The starting design is a 75-residue minibinder that lays its arginine-rich first helix across an acidic face of the PhiH1 repressor-like protein from Halobacteria.

Target sequence: MSAVYPVTREMRQPAEWMRSPADDRILELMHDEGNMTPRALSRDGDIPRIDISRDYAGDRCRELAKYGLLERLDRGLYRLTDFGEAYLEGDLDVSELEEVDDTMVDE

Starting binder: NPPLSNYSPSTRRRIRRLRLMIRVLRRRMIRRLRAAAAAMENGDDPYEAYDYLRQAARFYIRIIRARRKLRRLLQ

Predicted starting complex, target first:
């Protein structure tokens, strides 16, 4: 079957600023279901996914995007980046990431 | 290549990020190549191996592009 997909959370390499389990759940949901808003991730979504507030989901998405695991799109939508996918696959130590700016956005 | 101390802080961050991205893309590419080989050994679905090879090729092209960006920054 598919041999290339997310590893267990214990095999991932998070940075100290990441918040468990919320950040992993957010990244996993975007991997599995595509681009999402903080509202859709939270208790306030049409189909609640994670038991967190919309505001907290927003804070986590902004921080994940600040370090380049997510990319913010229009109207609060976020997408998973290559770094985000690599983290889920166990191929990236997130402590190696620095805050991004507009000139460092990957394609 | 000039030492990193010759670049602005912003340019140094871009260089480090590109070097990291290249390492990450290579690891992701290799995983797909290994998955393709495993699928070929199974022999059940030739499309599965082909799809993994296509994914690996896309990562390879992105590595080439990232290397070109890095060379320009280091000039």

All structures and binding effects here are computed, not measured, and may be mistaken. Binder Leu20, Met21 and Val24 meet a hydrophobic patch around target Phe83, while nearby arginines pair with the target's carboxylates. The binder's second helix adds contacts through Tyr52 and Arg62. Each step mutates the working design, the best so far, which is replaced only when a variant is predicted to bind better.

The first step is R17S, in helix 1, where binder Arg17 lies against target Phe83 and Met104. Next to the working design, the variant is predicted to bind worse. Serine hardly reaches either residue, so the long arginine side chain probably serves as a packing surface.

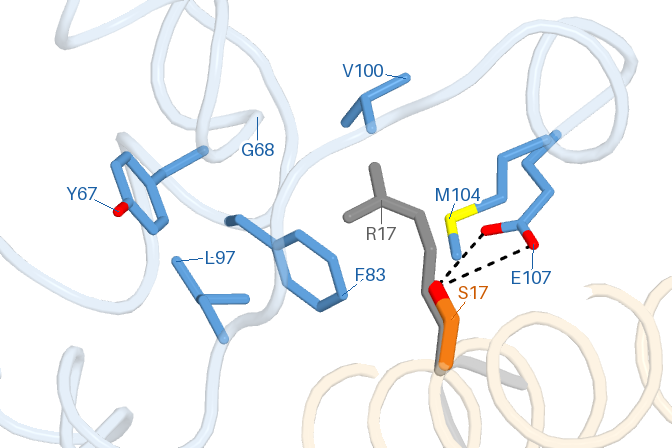
R17S near target Phe83 and Met104, with the old side chain gray, the new one orange and target residues blue. Each close-up shows one of several predicted models, with close polar atoms joined by dashes; a bond that most other predictions lack is treated as absent in the text.

R28K, F59L, R62I and K69I come together. Binder Arg28 forms salt bridges with target Asp82, Glu85 and Glu89. In helix 2, Arg62 also pairs with Asp82, while Phe59 and Lys69 graze target Asp82 and Glu107, respectively. Predicted affinity comes out far behind, and the model cannot place the binder reliably. Disturbing both partners of Asp82 may be responsible, though no mutation can be singled out.

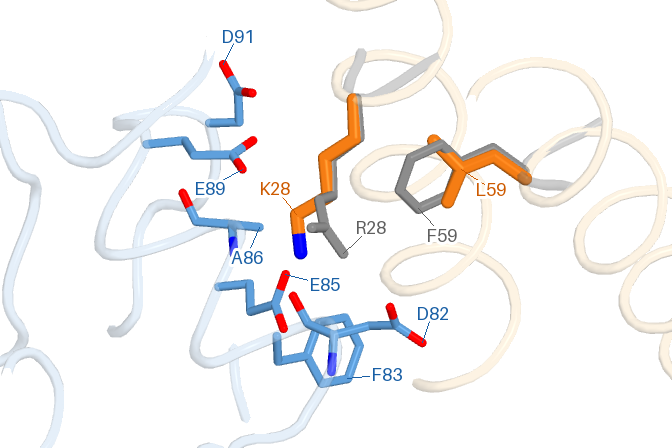
R28K and F59L, overlaid on the earlier pose, with target Asp82, Glu85 and Glu89.

Next are R17M, R28M, R32A and F59H. These replace the binder's packing residue at 17, the salt-bridging Arg28, the peripheral Phe59, and Arg32, which touches target Val4 and pairs with Glu89. Modelled binding worsens sharply, again without a dependable pose. Stripping so much positive charge from opposite an acidic surface is a plausible cause.

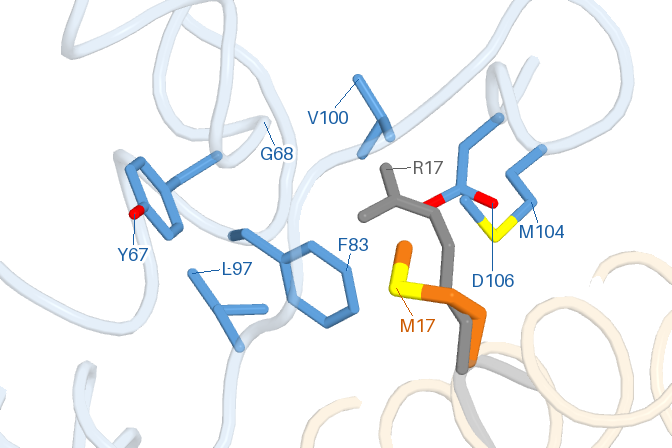
R17M, overlaid on the earlier pose, with target Phe83 and Met104.

R62K changes the helix 2 arginine that pairs with target Asp82. The binder carrying it shows a predicted gain in affinity and becomes the working design. Lysine keeps the salt bridge and also packs against Asp82, although binder Val24 loses touch with target Ala86. The slimmer side chain may fit more closely while supplying the same charge.

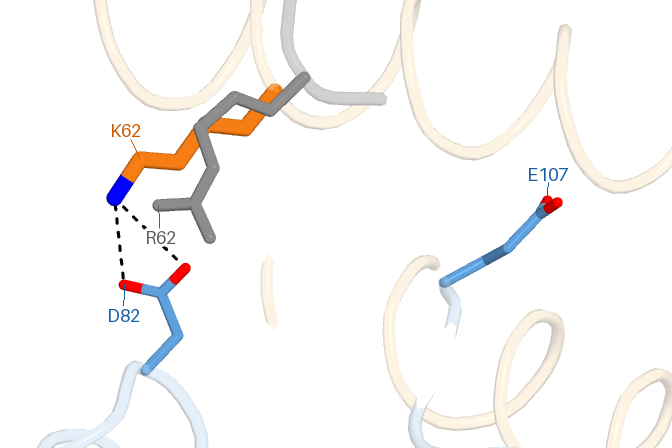
R62K with target Asp82 and Glu107.

L20Q alters a helix 1 leucine nestled among target Phe83, Leu92, Glu96 and Leu97. The expected effect on affinity is detrimental. Glutamine retains only Phe83, and binder Arg23 loses its salt bridge to target Glu96. A polar amide seems poorly suited to this largely hydrophobic spot.

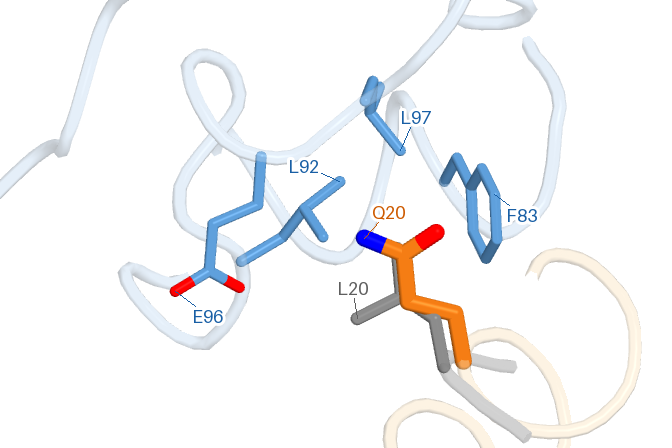
L20Q among target Phe83, Leu92, Glu96 and Leu97.

R17I returns to the arginine resting on target Phe83 and Met104. This variant is predicted to bind much worse than the working design. Isoleucine packs on target Val100 instead, and the binder shifts, its Arg16 losing target Glu98 as its Arg27 picks up Glu96. Taken with serine, this suggests that the position needs arginine's reach, and perhaps its charge, beyond simple hydrophobicity.

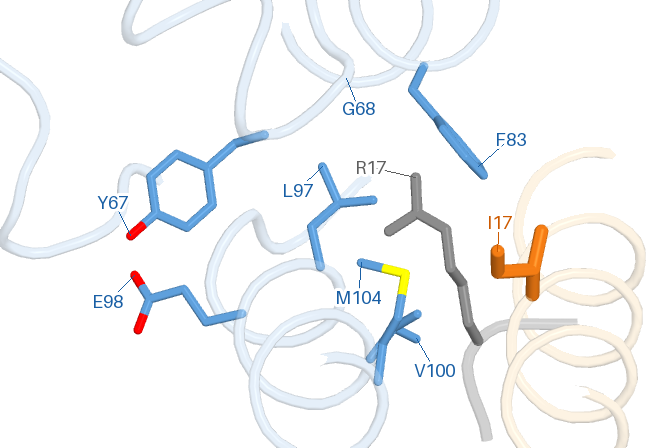
R17I with target Phe83, Val100 and Met104.

K69Y replaces the helix 2 lysine that just brushes target Glu107. Computed affinity comes out behind. Tyrosine does pack on Glu107, but binder Arg14 stops packing on target Thr103, and binder Leu20 on target Leu97. The new contact may not repay those losses or the removal of a positive charge near the acidic tail.

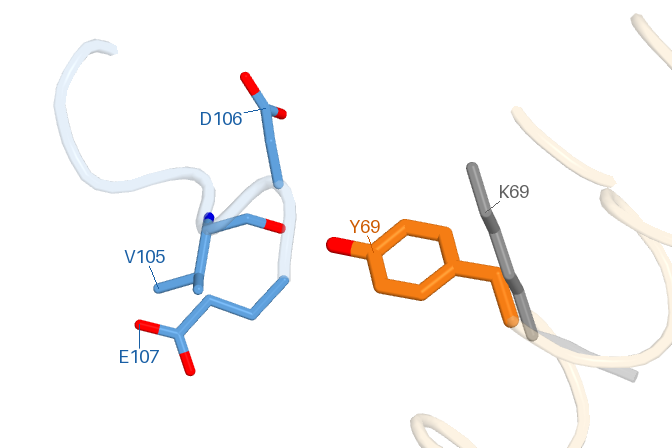
K69Y beside target Val105, Asp106 and Glu107.

S10N, R14D, R17L and R32Q all fall in helix 1. Binder Ser10 skims target Asp101 and Thr103, Arg14 holds the Thr103 backbone and Glu107, Arg17 covers Phe83 and Met104, and Arg32 meets Val4 and Glu89. Predicted binding worsens greatly. The binder docks differently, with its Asp14 on target Phe83, its Leu17 on Phe83 and Leu92, and its Asn10 and Gln32 without lasting partners. The combined loss of arginines probably unseats the helix.

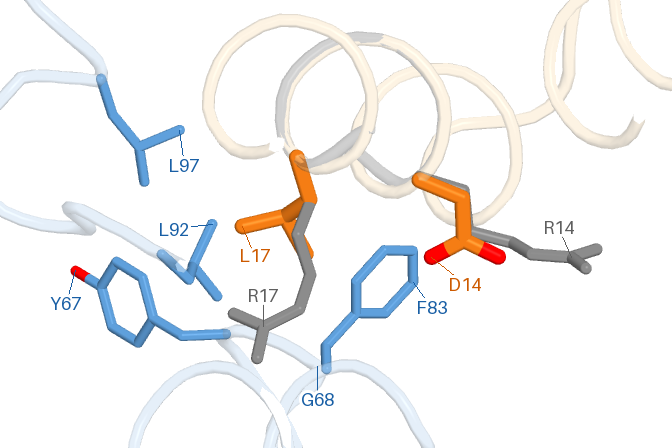
R14D and R17L, with the old binder overlaid on the new pose, near target Phe83 and Leu92.

Q55E mutates a helix 2 glutamine that has no persistent contact with the target. The variant shows essentially no change in predicted affinity and is not kept. Glutamate finds no steady partner either, which fits the neutral result.

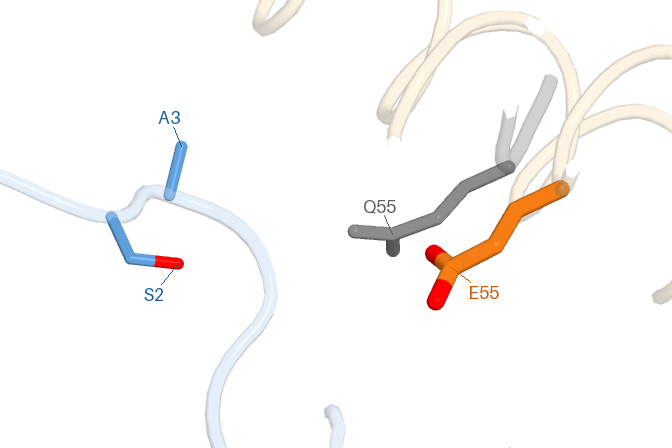
Q55E near target Ser2 and Ala3.

The following step combines M21L, R27V, A35L and Q55E. Binder Met21 packs on target Phe83, Arg27 lies against Asp91 and hydrogen-bonds to its backbone, and Ala35 and Gln55 have no stable contacts. The predicted effect is beneficial, and all four mutations join R62K in the working design.

Binder Leu21 and Val27 still pack on target Phe83 and Asp91, respectively, and Leu35 grazes Val4. Binder Glu55 now packs on target Ser2 and Ala3, hydrogen-bonding to the Ala3 backbone. Binder Arg32 gains a hydrogen bond to Ser2, and Val24 regains Ala86. A better grip on the target's N-terminus may explain the gain, but Q55E alone was neutral, so the credit stays with the set.

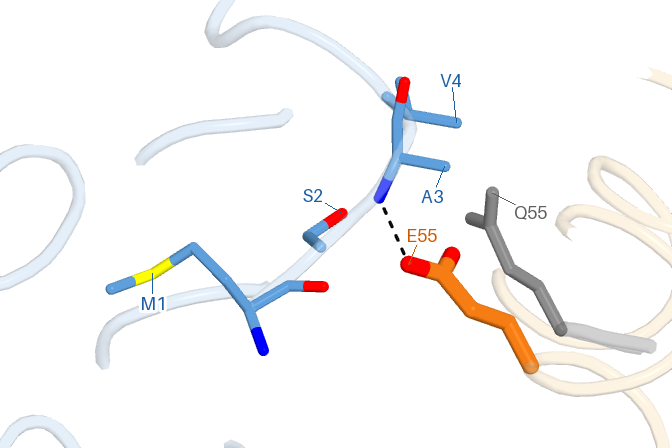
Q55E beside target Met1, Ser2, Ala3 and Val4.

R28N shortens the helix 1 arginine that bridges target Asp82, Glu85 and Glu89 and packs on Glu85 and Ala86. The variant is predicted to bind far worse. Asparagine holds on to nothing, binder Arg32 loses target Ser2 and Glu89, and binder Val24 leaves Leu92. A short, neutral side chain apparently cannot span this acidic cluster, and neighbouring contacts suffer too.

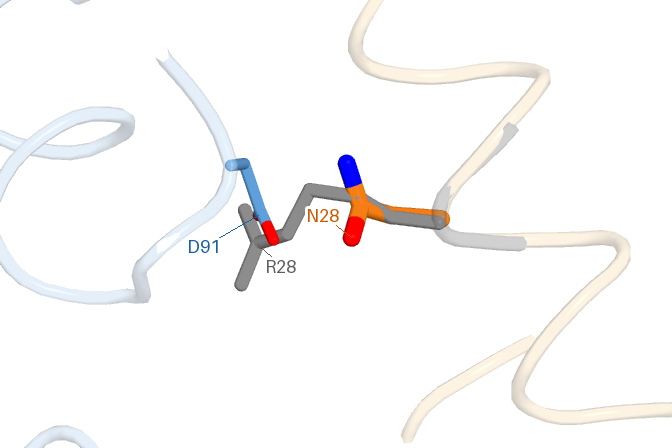
R28N, with the old binder overlaid on the new pose, near target Asp91.

R13K, R14Y, L18Q and R31N are spread along helix 1. Binder Arg13 pairs with target Asp101, Arg14 with Glu107, and Arg31 with Glu89 and Asp91, while Leu18 has no regular partner. Modelled affinity comes out behind the working design's. Lys13 touches target Glu98 and the Glu99 backbone, Tyr14 packs on Asp106, Asn31 only skims Asp91, and Gln18 stays free. The salt bridges at these positions are gone, which likely outweighs the new contacts.

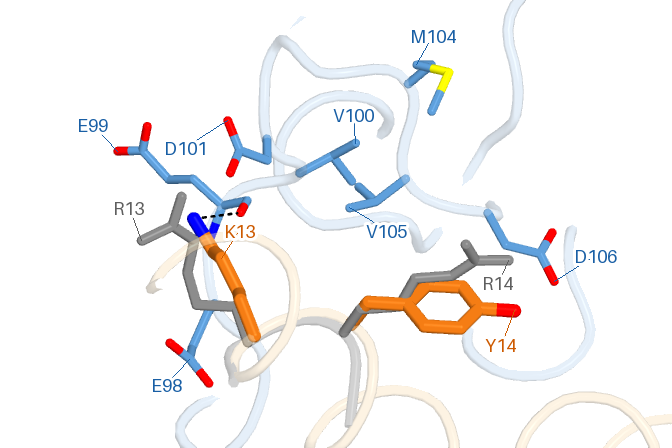
R13K and R14Y with target Glu98, Glu99, Asp101 and Asp106.

R28H puts a ring in place of the arginine spanning target Asp82, Glu85 and Glu89. Predicted binding worsens substantially. Histidine preserves the packing on Glu85 and Ala86 but forms no salt bridge. Filling the space therefore seems insufficient, as histidine is shorter and mostly uncharged at neutral pH.

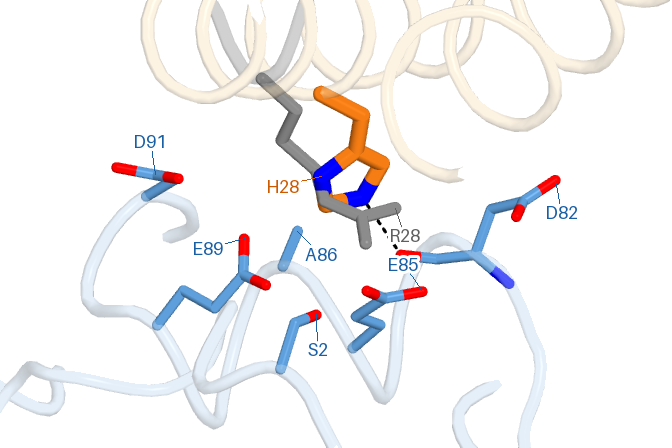
R28H among target Asp82, Glu85, Ala86 and Glu89.

R17K, R23E, Y52F and E55K involve both helices. Binder Arg17 rests on target Phe83 and Met104, Arg23 pairs with Glu96, and Tyr52 and Glu55 both pack on Ala3. The variant shows a large predicted loss of affinity. Lys17 keeps only Phe83, and the other new side chains make no sustained contact. Turning the partner of target Glu96 negative while releasing the target's N-terminus could account for this, though the effects cannot be separated.

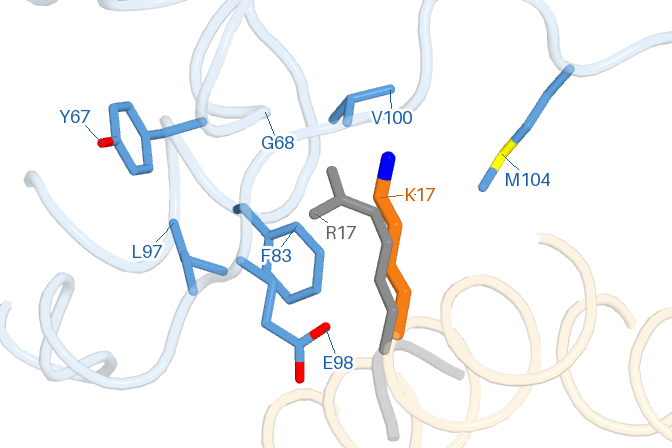
R17K with target Phe83 and Met104.

R28E reverses the charge of the binder arginine facing target Asp82, Glu85 and Glu89. The expected effect is strongly detrimental, and no trustworthy pose emerges. Repulsion between carboxylates is the likely reason, consistent with the need for positive charge suggested by asparagine and histidine.

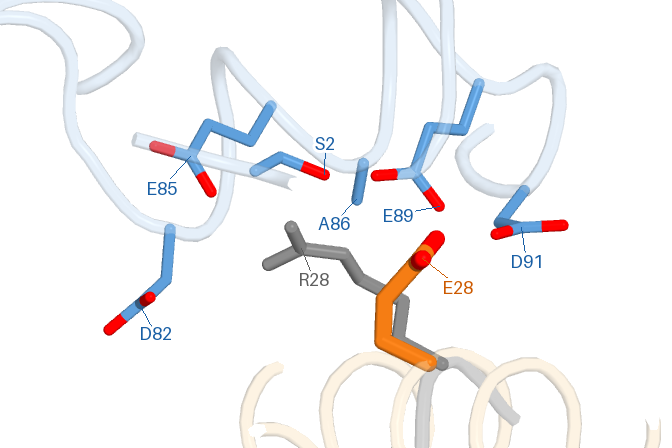
R28E, overlaid on the earlier pose, with target Asp82, Glu85 and Glu89.

R13K, R17F, L20Q and V24F run along one face of helix 1. Binder Arg13 touches target Glu98, Asp101 and Met104, while Arg17, Leu20 and Val24 all meet Phe83. The variant is predicted to bind far worse, and its placement is too uncertain to read contacts from. L20Q was already unfavorable alone, and the added aromatic rings may crowd the patch.

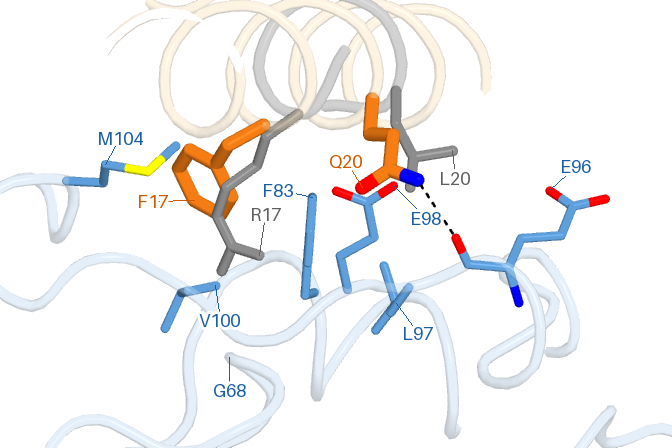
R17F and L20Q near target Phe83, Glu96 and Met104.

R32E changes the helix 1 arginine that hydrogen-bonds to target Ser2, packs on Val4 and pairs with Glu89. Predicted affinity comes out behind. Glutamate makes no lasting contact, and binder Arg28 loses its bridges to target Asp82 and Glu89, although binder Arg58 gains one to Glu85. A negative charge here probably disturbs the surrounding salt-bridge network.

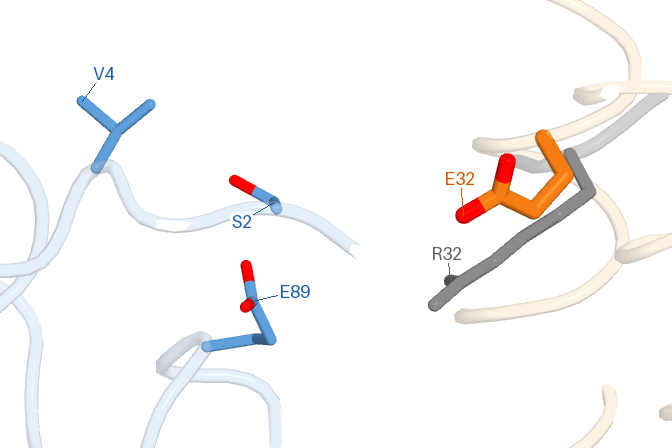
R32E with target Ser2, Val4 and Glu89.

The best design overall carries M21L, R27V, A35L, Q55E and R62K. It is predicted to bind far better than the start, with a confidently modelled interface.

Final binder: NPPLSNYSPSTRRRIRRLRLLIRVLRVRMIRRLRLAAAAMENGDDPYEAYDYLREAARFYIKIIRARRKLRRLLQ

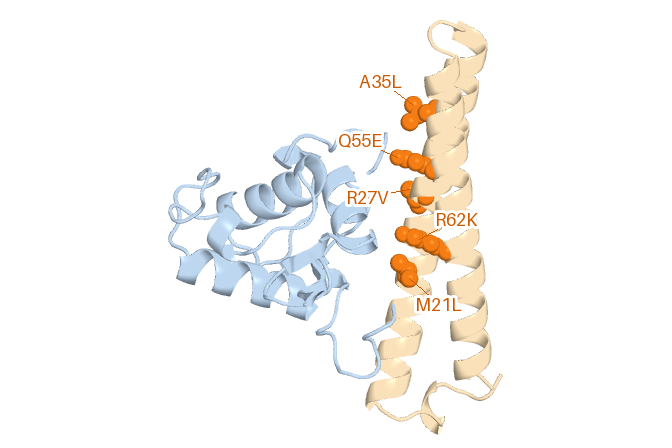
The final complex, with the target pale blue, the binder pale orange and the side chains that differ from the start as orange spheres.

For this target, the predictions favor a helix with a hydrophobic centre flanked by long, positive side chains. Binder Arg28 is the clearest requirement, spanning target Asp82, Glu85 and Glu89, with support from Arg32 at Glu89 and from position 62, where lysine is preferred to arginine at Asp82. Binder Leu20, Leu21 and Val24 supply aliphatic packing around target Phe83, and Arg17 reaches across it to Met104. Binder Arg13, Arg14, Arg16, Arg23 and Arg31 pair with outlying target carboxylates, and Tyr52 and Glu55 hold the target's N-terminus, though their individual worth is less certain.

The predictions disfavor short or branched replacements at binder position 17, a polar residue at 20, neutral or acidic residues at 28, an acid at 32 and tyrosine at 69. Some charge can be spared, since the best design has valine at 27, but every variant that replaces several interface arginines at once is predicted to bind worse.